Biochemist: The target is a lysozyme inhibitor LprI-like N-terminal domain-containing protein from the Rhizobium/Agrobacterium group: MTPVSRLIMLAGFGVMSSGHGVLAQALDCKDPKTQSDMTACAVQDFDAADKAMNAQWKITRKVFVEQDATLDDDLKGAEKALLKAQRAWIDYRDGQCEAQGFYVRGGTMEPMEVAACKAEMTKTRTKELKSLAETR

The starting nanobody is: QLQLQESGPGLVKPSETLSLTCTVSGGSVSTRYMASGWIRQPPGKGLEWIGHIDHTGSTIYNPSLENRVTISVDTSKNQFSLKLSSVTAADTAVYYCARVKSKFGYILHRGQGTLVTVSS

The two are predicted to dock like this:
Amino acid sequence: MTPVSRLIMLAGFGVMSSGHGVLAQALDCKDPKTQSDMTACAVQDFDAADKAMNAQWKITRKVFVEQDATLDDDLKGAEKALLKAQRAWIDYRDGQCEAQGFYVRGGTMEPMEVAACKAEMTKTRTKELKSLAETR
Amino acid sequence: QLQLQESGPGLVKPSETLSLTCTVSGGSVSTRYMASGWIRQPPGKGLEWIGHIDHTGSTIYNPSLENRVTISVDTSKNQFSLKLSSVTAADTAVYYCARVKSKFGYILHRGQGTLVTVSS
Repeated sequence: MTPVSRLIMLAGFGVMSSGHGVLAQALDCKDPKTQSDMTACAVQDFDAADKAMNAQWKITRKVFVEQDATLDDDLKGAEKALLKAQRAWIDYRDGQCEAQGFYVRGGTMEPMEVAACKAEMTKTRTKELKSLAETR
Repeated sequence: QLQLQESGPGLVKPSETLSLTCTVSGGSVSTRYMASGWIRQPPGKGLEWIGHIDHTGSTIYNPSLENRVTISVDTSKNQFSLKLSSVTAADTAVYYCARVKSKFGYILHRGQGTLVTVSS
């Protein structure tokens, strides 16, 4: 699964040299050296949040599948509802964070703002998914 | 409701230091889950990030400005500030203070902005 691939490509476009062919330094998110490094760090934060969400998603989905297995056929639908919610949430996150980027539109900060927004929203969603997997 | 208000001189002479203060009301400047920051918009151009300071005092600045910029917090006044030294006409912009969720951005609150003109 490759949402990471699009973000890496965008981070690559965000690495703008001054035109002198300067050697790239290893990324250090405790002490980033360039605006491109700052953006790459925001993307890395989102990437980590996305991976954590996908791990939690597998756990939460399994709980909902097992709930459906305990229900009569006319009462099933837990996994379907959860999947509908997750698909809608992904579209919401991506649209909301694109809109958020407009606070800094036209400047070099925009892709960093978008990635930071996605990272924070994804961390919050992971907590919601974890709560949904808990006994109710 | 959290509100942010920029204050400071609207006119600064070249080579001097631009100094702005953001007053926070309806919330705390030292909230652990947020950072305080500054952005600016030169006339006819896009918004440019200046920098952020978190609740520990750790700062991250736009590398193009970092040798001229200082952001600091005064918790007793519930304020944070921007100092930009050695200004030129290129520093003329509308300056906004902001509260952000992450050290890499995600603006949750932004002030109305204040125009600072650098002119002889």

How does it sit on the target?

Structural biologist: All the structures and outcomes here are computed, not measured, and real binding may differ. Numbering runs sequentially along each chain rather than following an antibody scheme.

The site is mostly helical. The nanobody's framework residues Ile39, Leu47, Trp49 and Pro63, with Ile60 of CDR2, cover a patch that includes target Met38, Val104, Met109 and Met112. CDR3 lies alongside, reaching target Ala42 and Glu120 and hydrogen bonding through its backbone to target Gln100 and Glu113.

Biochemist: What happens with F104I/Y106H/I107M in CDR3?

Structural biologist: Phe104 rests on target Met38, Cys41 and Ala42, Tyr106 on target Gln100, Ala116, Cys117 and Glu120, and Ile107 on target Tyr103 and Glu113. The mutant is a predicted loss, so the start remains the working design. No reliable pose emerges. Shrinking two aromatic side chains may cost packing, but no single change can be blamed.

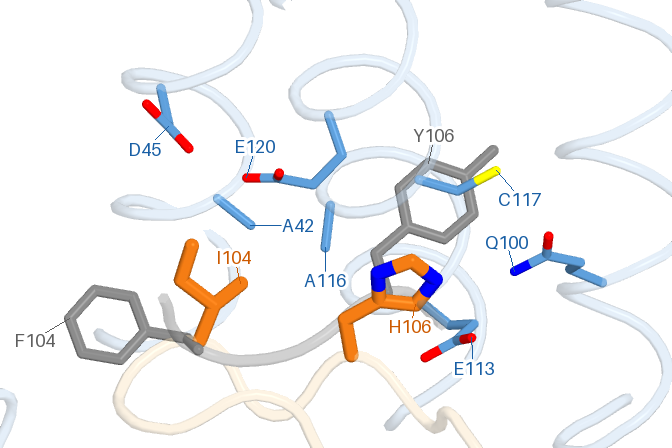
Y106H and F104I near target Ala42, Gln100 and Glu120, with old side chains gray, new ones orange and target residues blue. The close-ups each come from a single predicted structure, whose polar contacts are dashed; a bond that most other predictions lack is treated as absent in the text.

Biochemist: And Y33D/F104Y/I107L?

Structural biologist: This alters the same Phe104 and Ile107, plus Tyr33 in CDR1, which has no lasting target contact. It is a predicted gain and becomes the working design. Tyr104 keeps the old ring's contacts and adds target Asp45. Leu107 packs less but retains the backbone hydrogen bonds to target Gln100 and Glu113, while Asp33 stays off the interface. Tyrosine's longer reach may help, though its share isn't isolated.

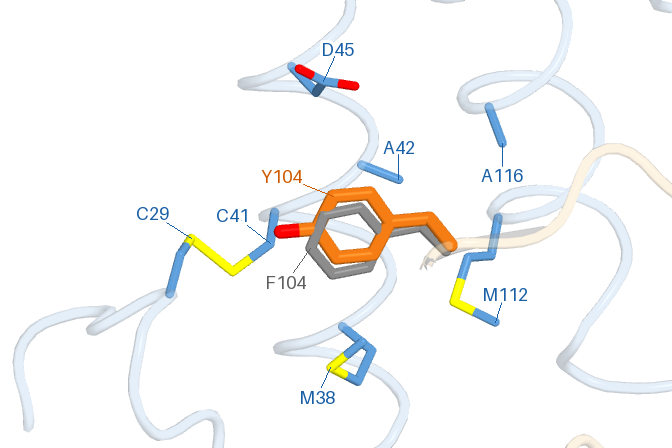
F104Y beside target Met38, Cys41, Ala42 and Asp45.

Biochemist: What about M34T?

Structural biologist: Met34, in CDR1, makes no consistent contact with the target. The change is computed to be unfavorable. Threonine makes none either, but the binder's Tyr104 loses touch with target Asp45, so the methionine may support CDR3 indirectly.

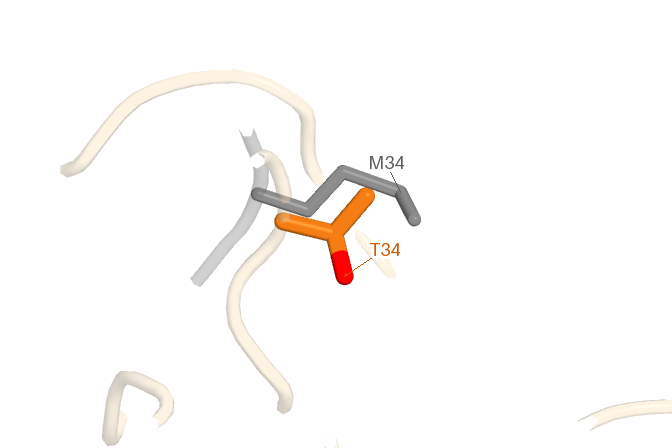
M34T, with no target residue close enough to draw.

Biochemist: How does S102G/Y104K/Y106L fare?

Structural biologist: Ser102 touches target Glu120, while Tyr104 and Tyr106 lie over target Cys41 and Cys117 and their neighbors. This mutant is expected to be a far weaker binder, and it cannot be placed with confidence. Losing both rings while loosening the loop with glycine is a plausible cause.

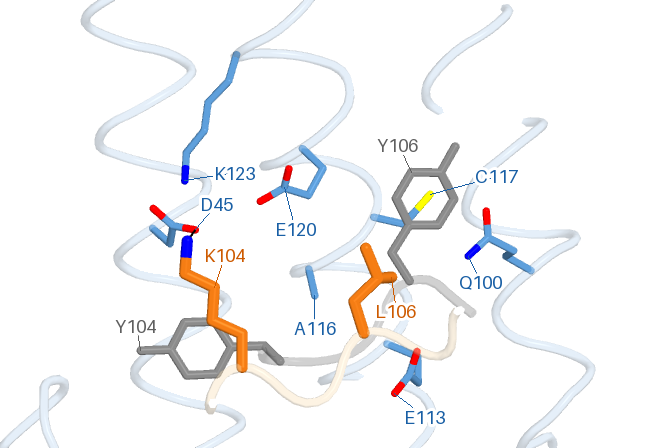
Y106L and Y104K among target Asp45, Gln100, Cys117 and Glu120.

Biochemist: What does A35Y do?

Structural biologist: Ala35 is another CDR1 residue without a steady partner on the target. The change is expected to enhance affinity and is carried forward. The tyrosine finds no partner either, so its contacts don't explain the result.

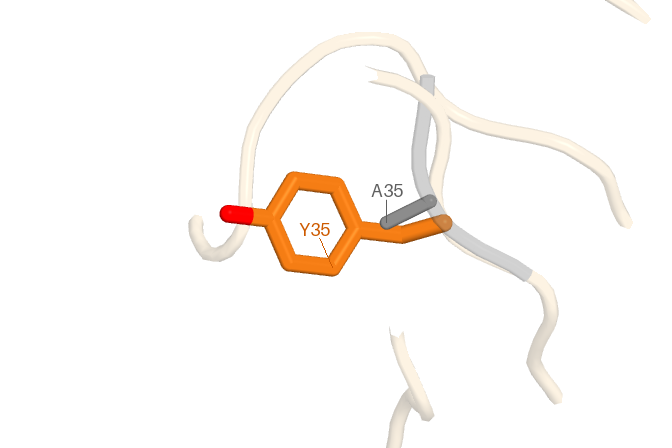
A35Y, with no target residue within drawing range.

Biochemist: And S102F?

Structural biologist: Ser102 sits against target Glu120. Phenylalanine brings a large predicted loss and leaves the pose uncertain. A bulky ring probably doesn't fit where the serine does.

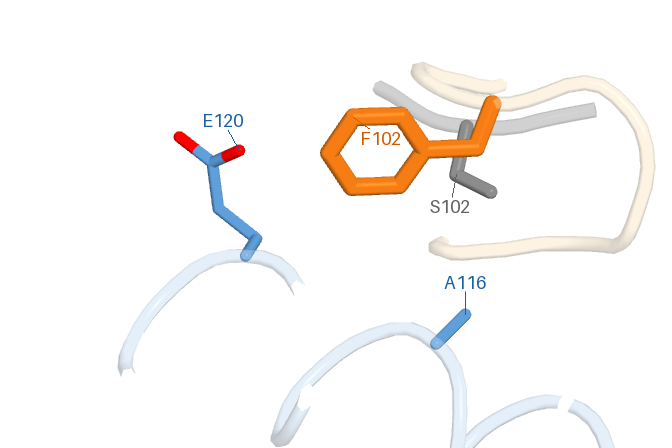
S102F next to target Ala116 and Glu120.

Biochemist: What comes of K101R/G105R/Y106L?

Structural biologist: Lys101 touches target Glu120, Gly105 grazes target Glu113 and Ala116, and Tyr106 spans target Gln100, Ala116, Cys117 and Glu120. The combination is computed to be highly unfavorable, with no dependable pose. Although arginine can pair with glutamate, crowding at binder position 105 or losing the ring at 106 may outweigh any attraction.

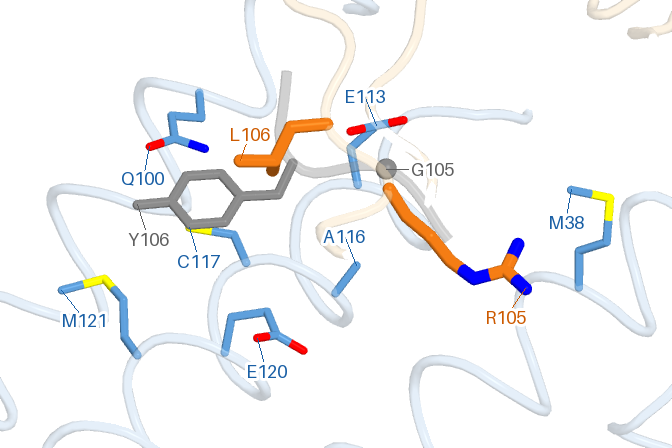
Y106L and G105R near target Gln100, Glu113, Ala116 and Glu120.

Biochemist: How about S102T/Y106V/L107Y?

Structural biologist: Ser102 and Tyr106 both meet target Glu120, and in the working design Leu107 leans on target Tyr103. The mutant is expected to reduce affinity. Thr102 keeps its contact, Tyr107 adds target Met109 and Glu113, and the binder's Ile60 regains target Met38. The backbone hydrogen bonds survive, but Val106 no longer reaches target Gln100 or Glu120. That lost coverage may matter more than the additions.

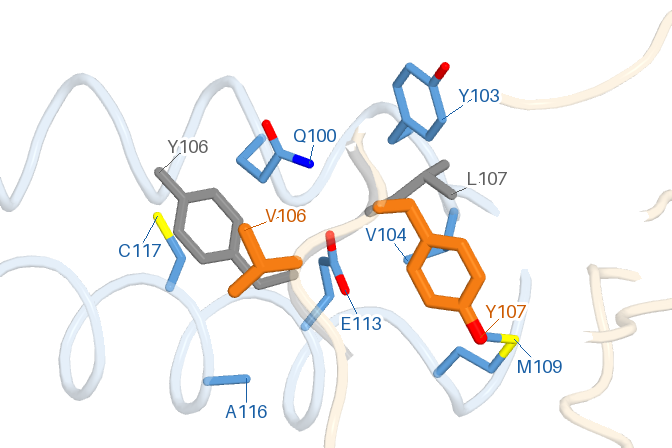
Y106V and L107Y with target Gln100, Tyr103, Met109 and Glu113.

Biochemist: And S102Y?

Structural biologist: This again replaces the serine beside target Glu120, and the predicted loss is large. Tyr102 leaves that glutamate, hydrogen bonds to target Asp45 and touches target Ala116. The binder's Arg110 also gains a hydrogen bond to the backbone of target Tyr103. New contacts evidently need not mean a better design. Together with the phenylalanine result, this suggests that a ring here disturbs how the loop sits.

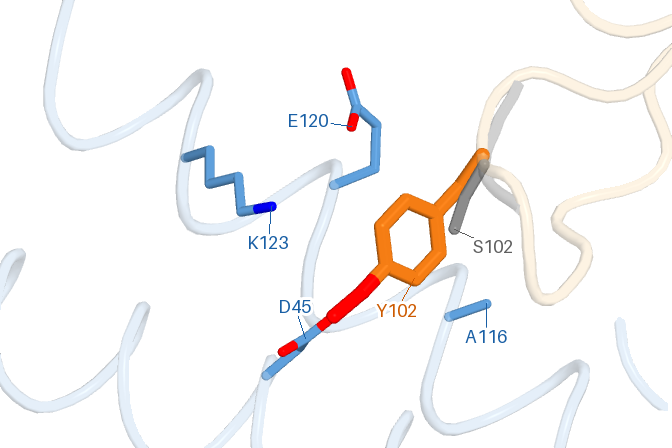
S102Y amid target Asp45, Ala116, Glu120 and Lys123.

Biochemist: What is the effect of L107T?

Structural biologist: Leu107 contacts target Tyr103, and its backbone bonds to target Gln100 and Glu113. The mutant is expected to be a weaker binder. Thr107 keeps those bonds and adds another to Glu113, but gives up Tyr103. Elsewhere, binder Ile60 and Tyr104 pick up target Met38 and Met112 respectively, while binder Asn62 loses a hydrogen bond to target Gln35. A larger nonpolar side chain seems to suit this position, perhaps because a hydroxyl must shed water to bond here.

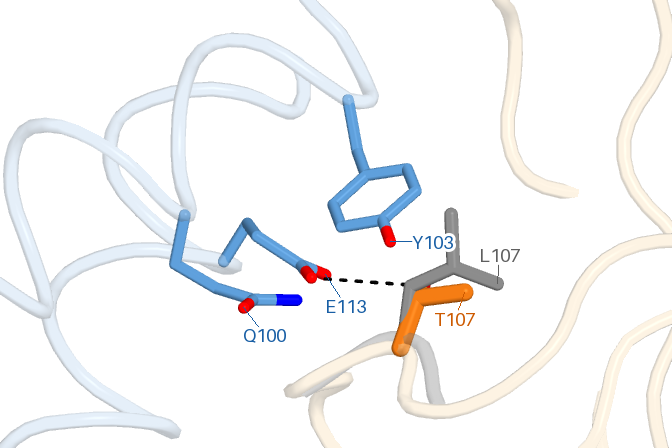
L107T beside target Gln100, Tyr103 and Glu113.

Biochemist: What about Y104L?

Structural biologist: Tyr104 covers target Met38, Cys41, Ala42 and Asp45. Leucine is expected to reduce affinity sharply. It keeps all of these but Asp45, and the bond from binder Asn62 to target Gln35 disappears. Since this change comes alone, it suggests that hydrophobicity is not enough, and that tyrosine's flat ring and reach matter.

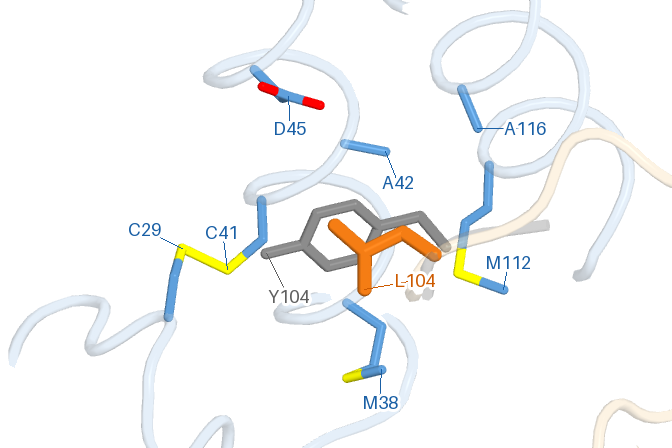
Y104L against target Met38, Cys41, Ala42 and Asp45.

Biochemist: And G105A?

Structural biologist: Gly105 only brushes target Glu113 and Ala116. Adding a methyl group is computed to be unfavorable, even though Ala105 also skims target Met109 and binder Tyr104 gains target Met112. The loop may need glycine's small size or its backbone freedom.

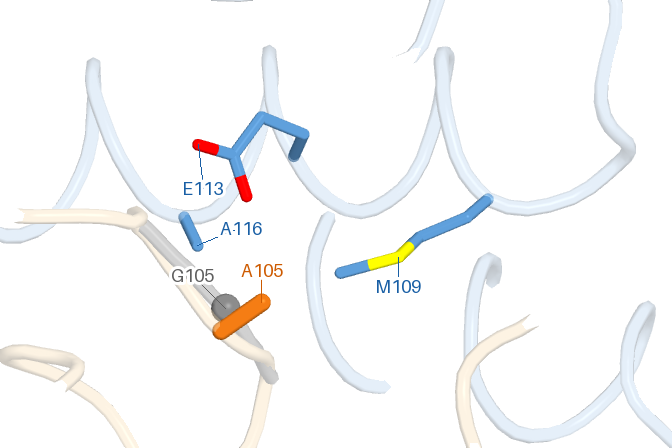
G105A near target Met109, Glu113 and Ala116.

Biochemist: How does L108Q turn out?

Structural biologist: Leu108 is in CDR3 but has no persistent target contact. Glutamine gives a predicted gain and joins the working design. It doesn't engage the target itself, yet binder Ile60 now meets target Met38, and binder Tyr104 meets target Met112. Both contacts also appear with L107T, so they can't be the whole explanation. A polar residue may simply suit this spot better.

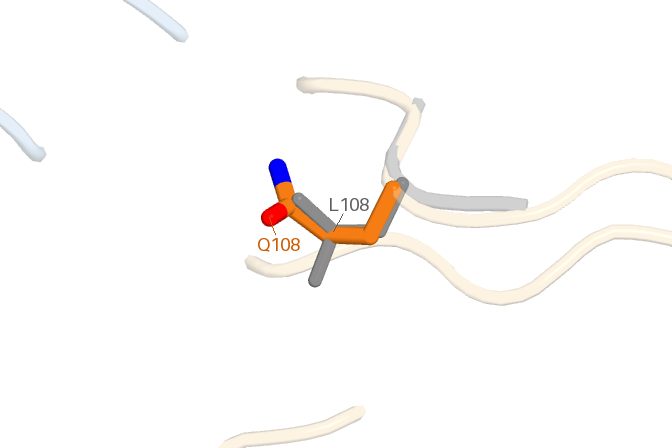
L108Q, with no target residue near enough to show.

Biochemist: What happens with G105N?

Structural biologist: The glycine still lies lightly against target Glu113 and Ala116. Asparagine is computed to be strongly unfavorable, and no trustworthy pose results. Taken with alanine, this suggests that the penalty grows with side-chain size.

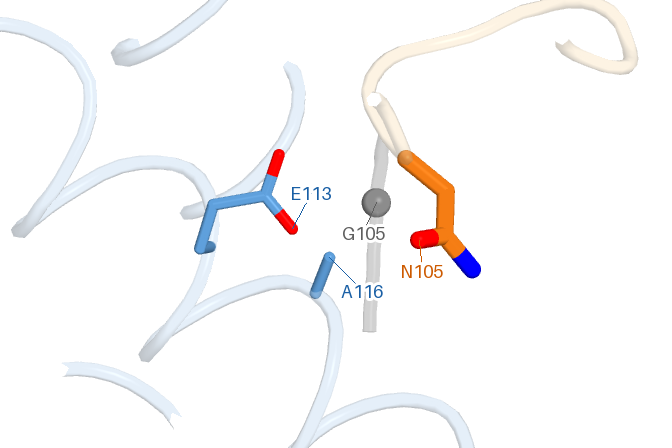
G105N next to target Glu113 and Ala116.

Biochemist: And L107N?

Structural biologist: Leu107 now holds the target only through its backbone bonds to Gln100 and Glu113. The mutant is expected to be a much weaker binder, and its placement is unresolved. As with threonine, a polar side chain seems a poor substitute, possibly because leucine helps position that backbone.

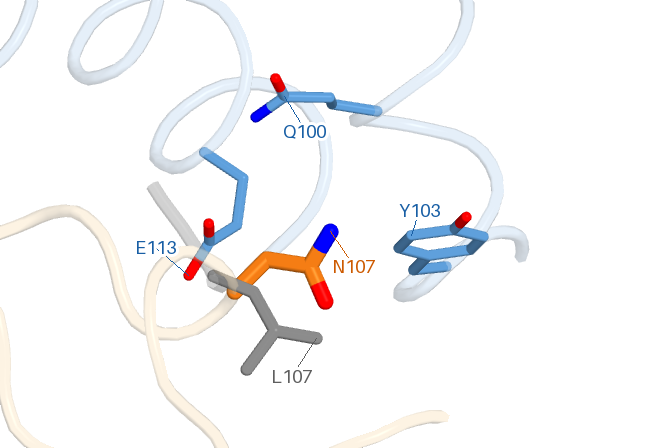
L107N with target Gln100, Tyr103 and Glu113.

Biochemist: Which design ranks highest overall?

Structural biologist: The one carrying Y33D/A35Y/F104Y/I107L/L108Q. Its interface is confidently modelled, and it is expected to be a far stronger binder than the start: QLQLQESGPGLVKPSETLSLTCTVSGGSVSTRDMYSGWIRQPPGKGLEWIGHIDHTGSTIYNPSLENRVTISVDTSKNQFSLKLSSVTAADTAVYYCARVKSKYGYLQHRGQGTLVTVSS

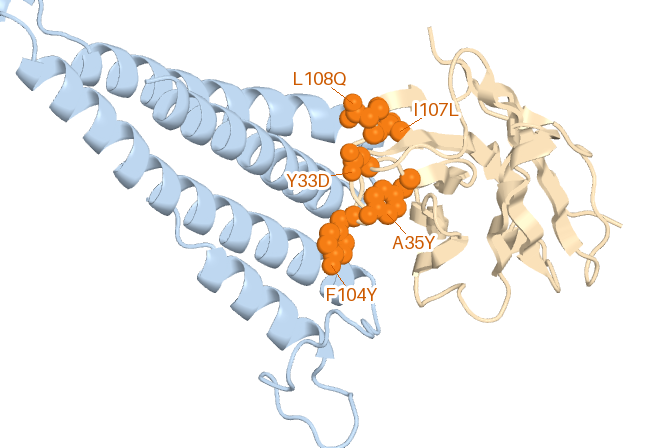
The whole final complex, with the target pale blue, the binder pale orange and side chains that differ from the start as orange spheres.

Biochemist: So what does this target want from a binder?

Structural biologist: The predictions favor a nonpolar face, here Ile39, Leu47, Trp49, Ile60 and Pro63, over the target's methionine-rich patch, although no mutant probes those positions. In CDR3 they favor tyrosine at 104, stretching from target Met38 to Asp45, and leucine at 107, with its backbone bonded to target Gln100 and Glu113. Tyrosine also appears preferred at 106, against target Ala116, Cys117 and Glu120, but it is only ever replaced alongside other changes.

Serine suits binder position 102 and glycine suits 105. Away from the interface, the binder's Met34, Tyr35 and Gln108 are favored, while Asp33 is at least tolerated. The predictions argue against rings at 102, added bulk at 105, smaller replacements for the tyrosines at 104 and 106, and small polar residues at 107, even when a change adds a hydrogen bond.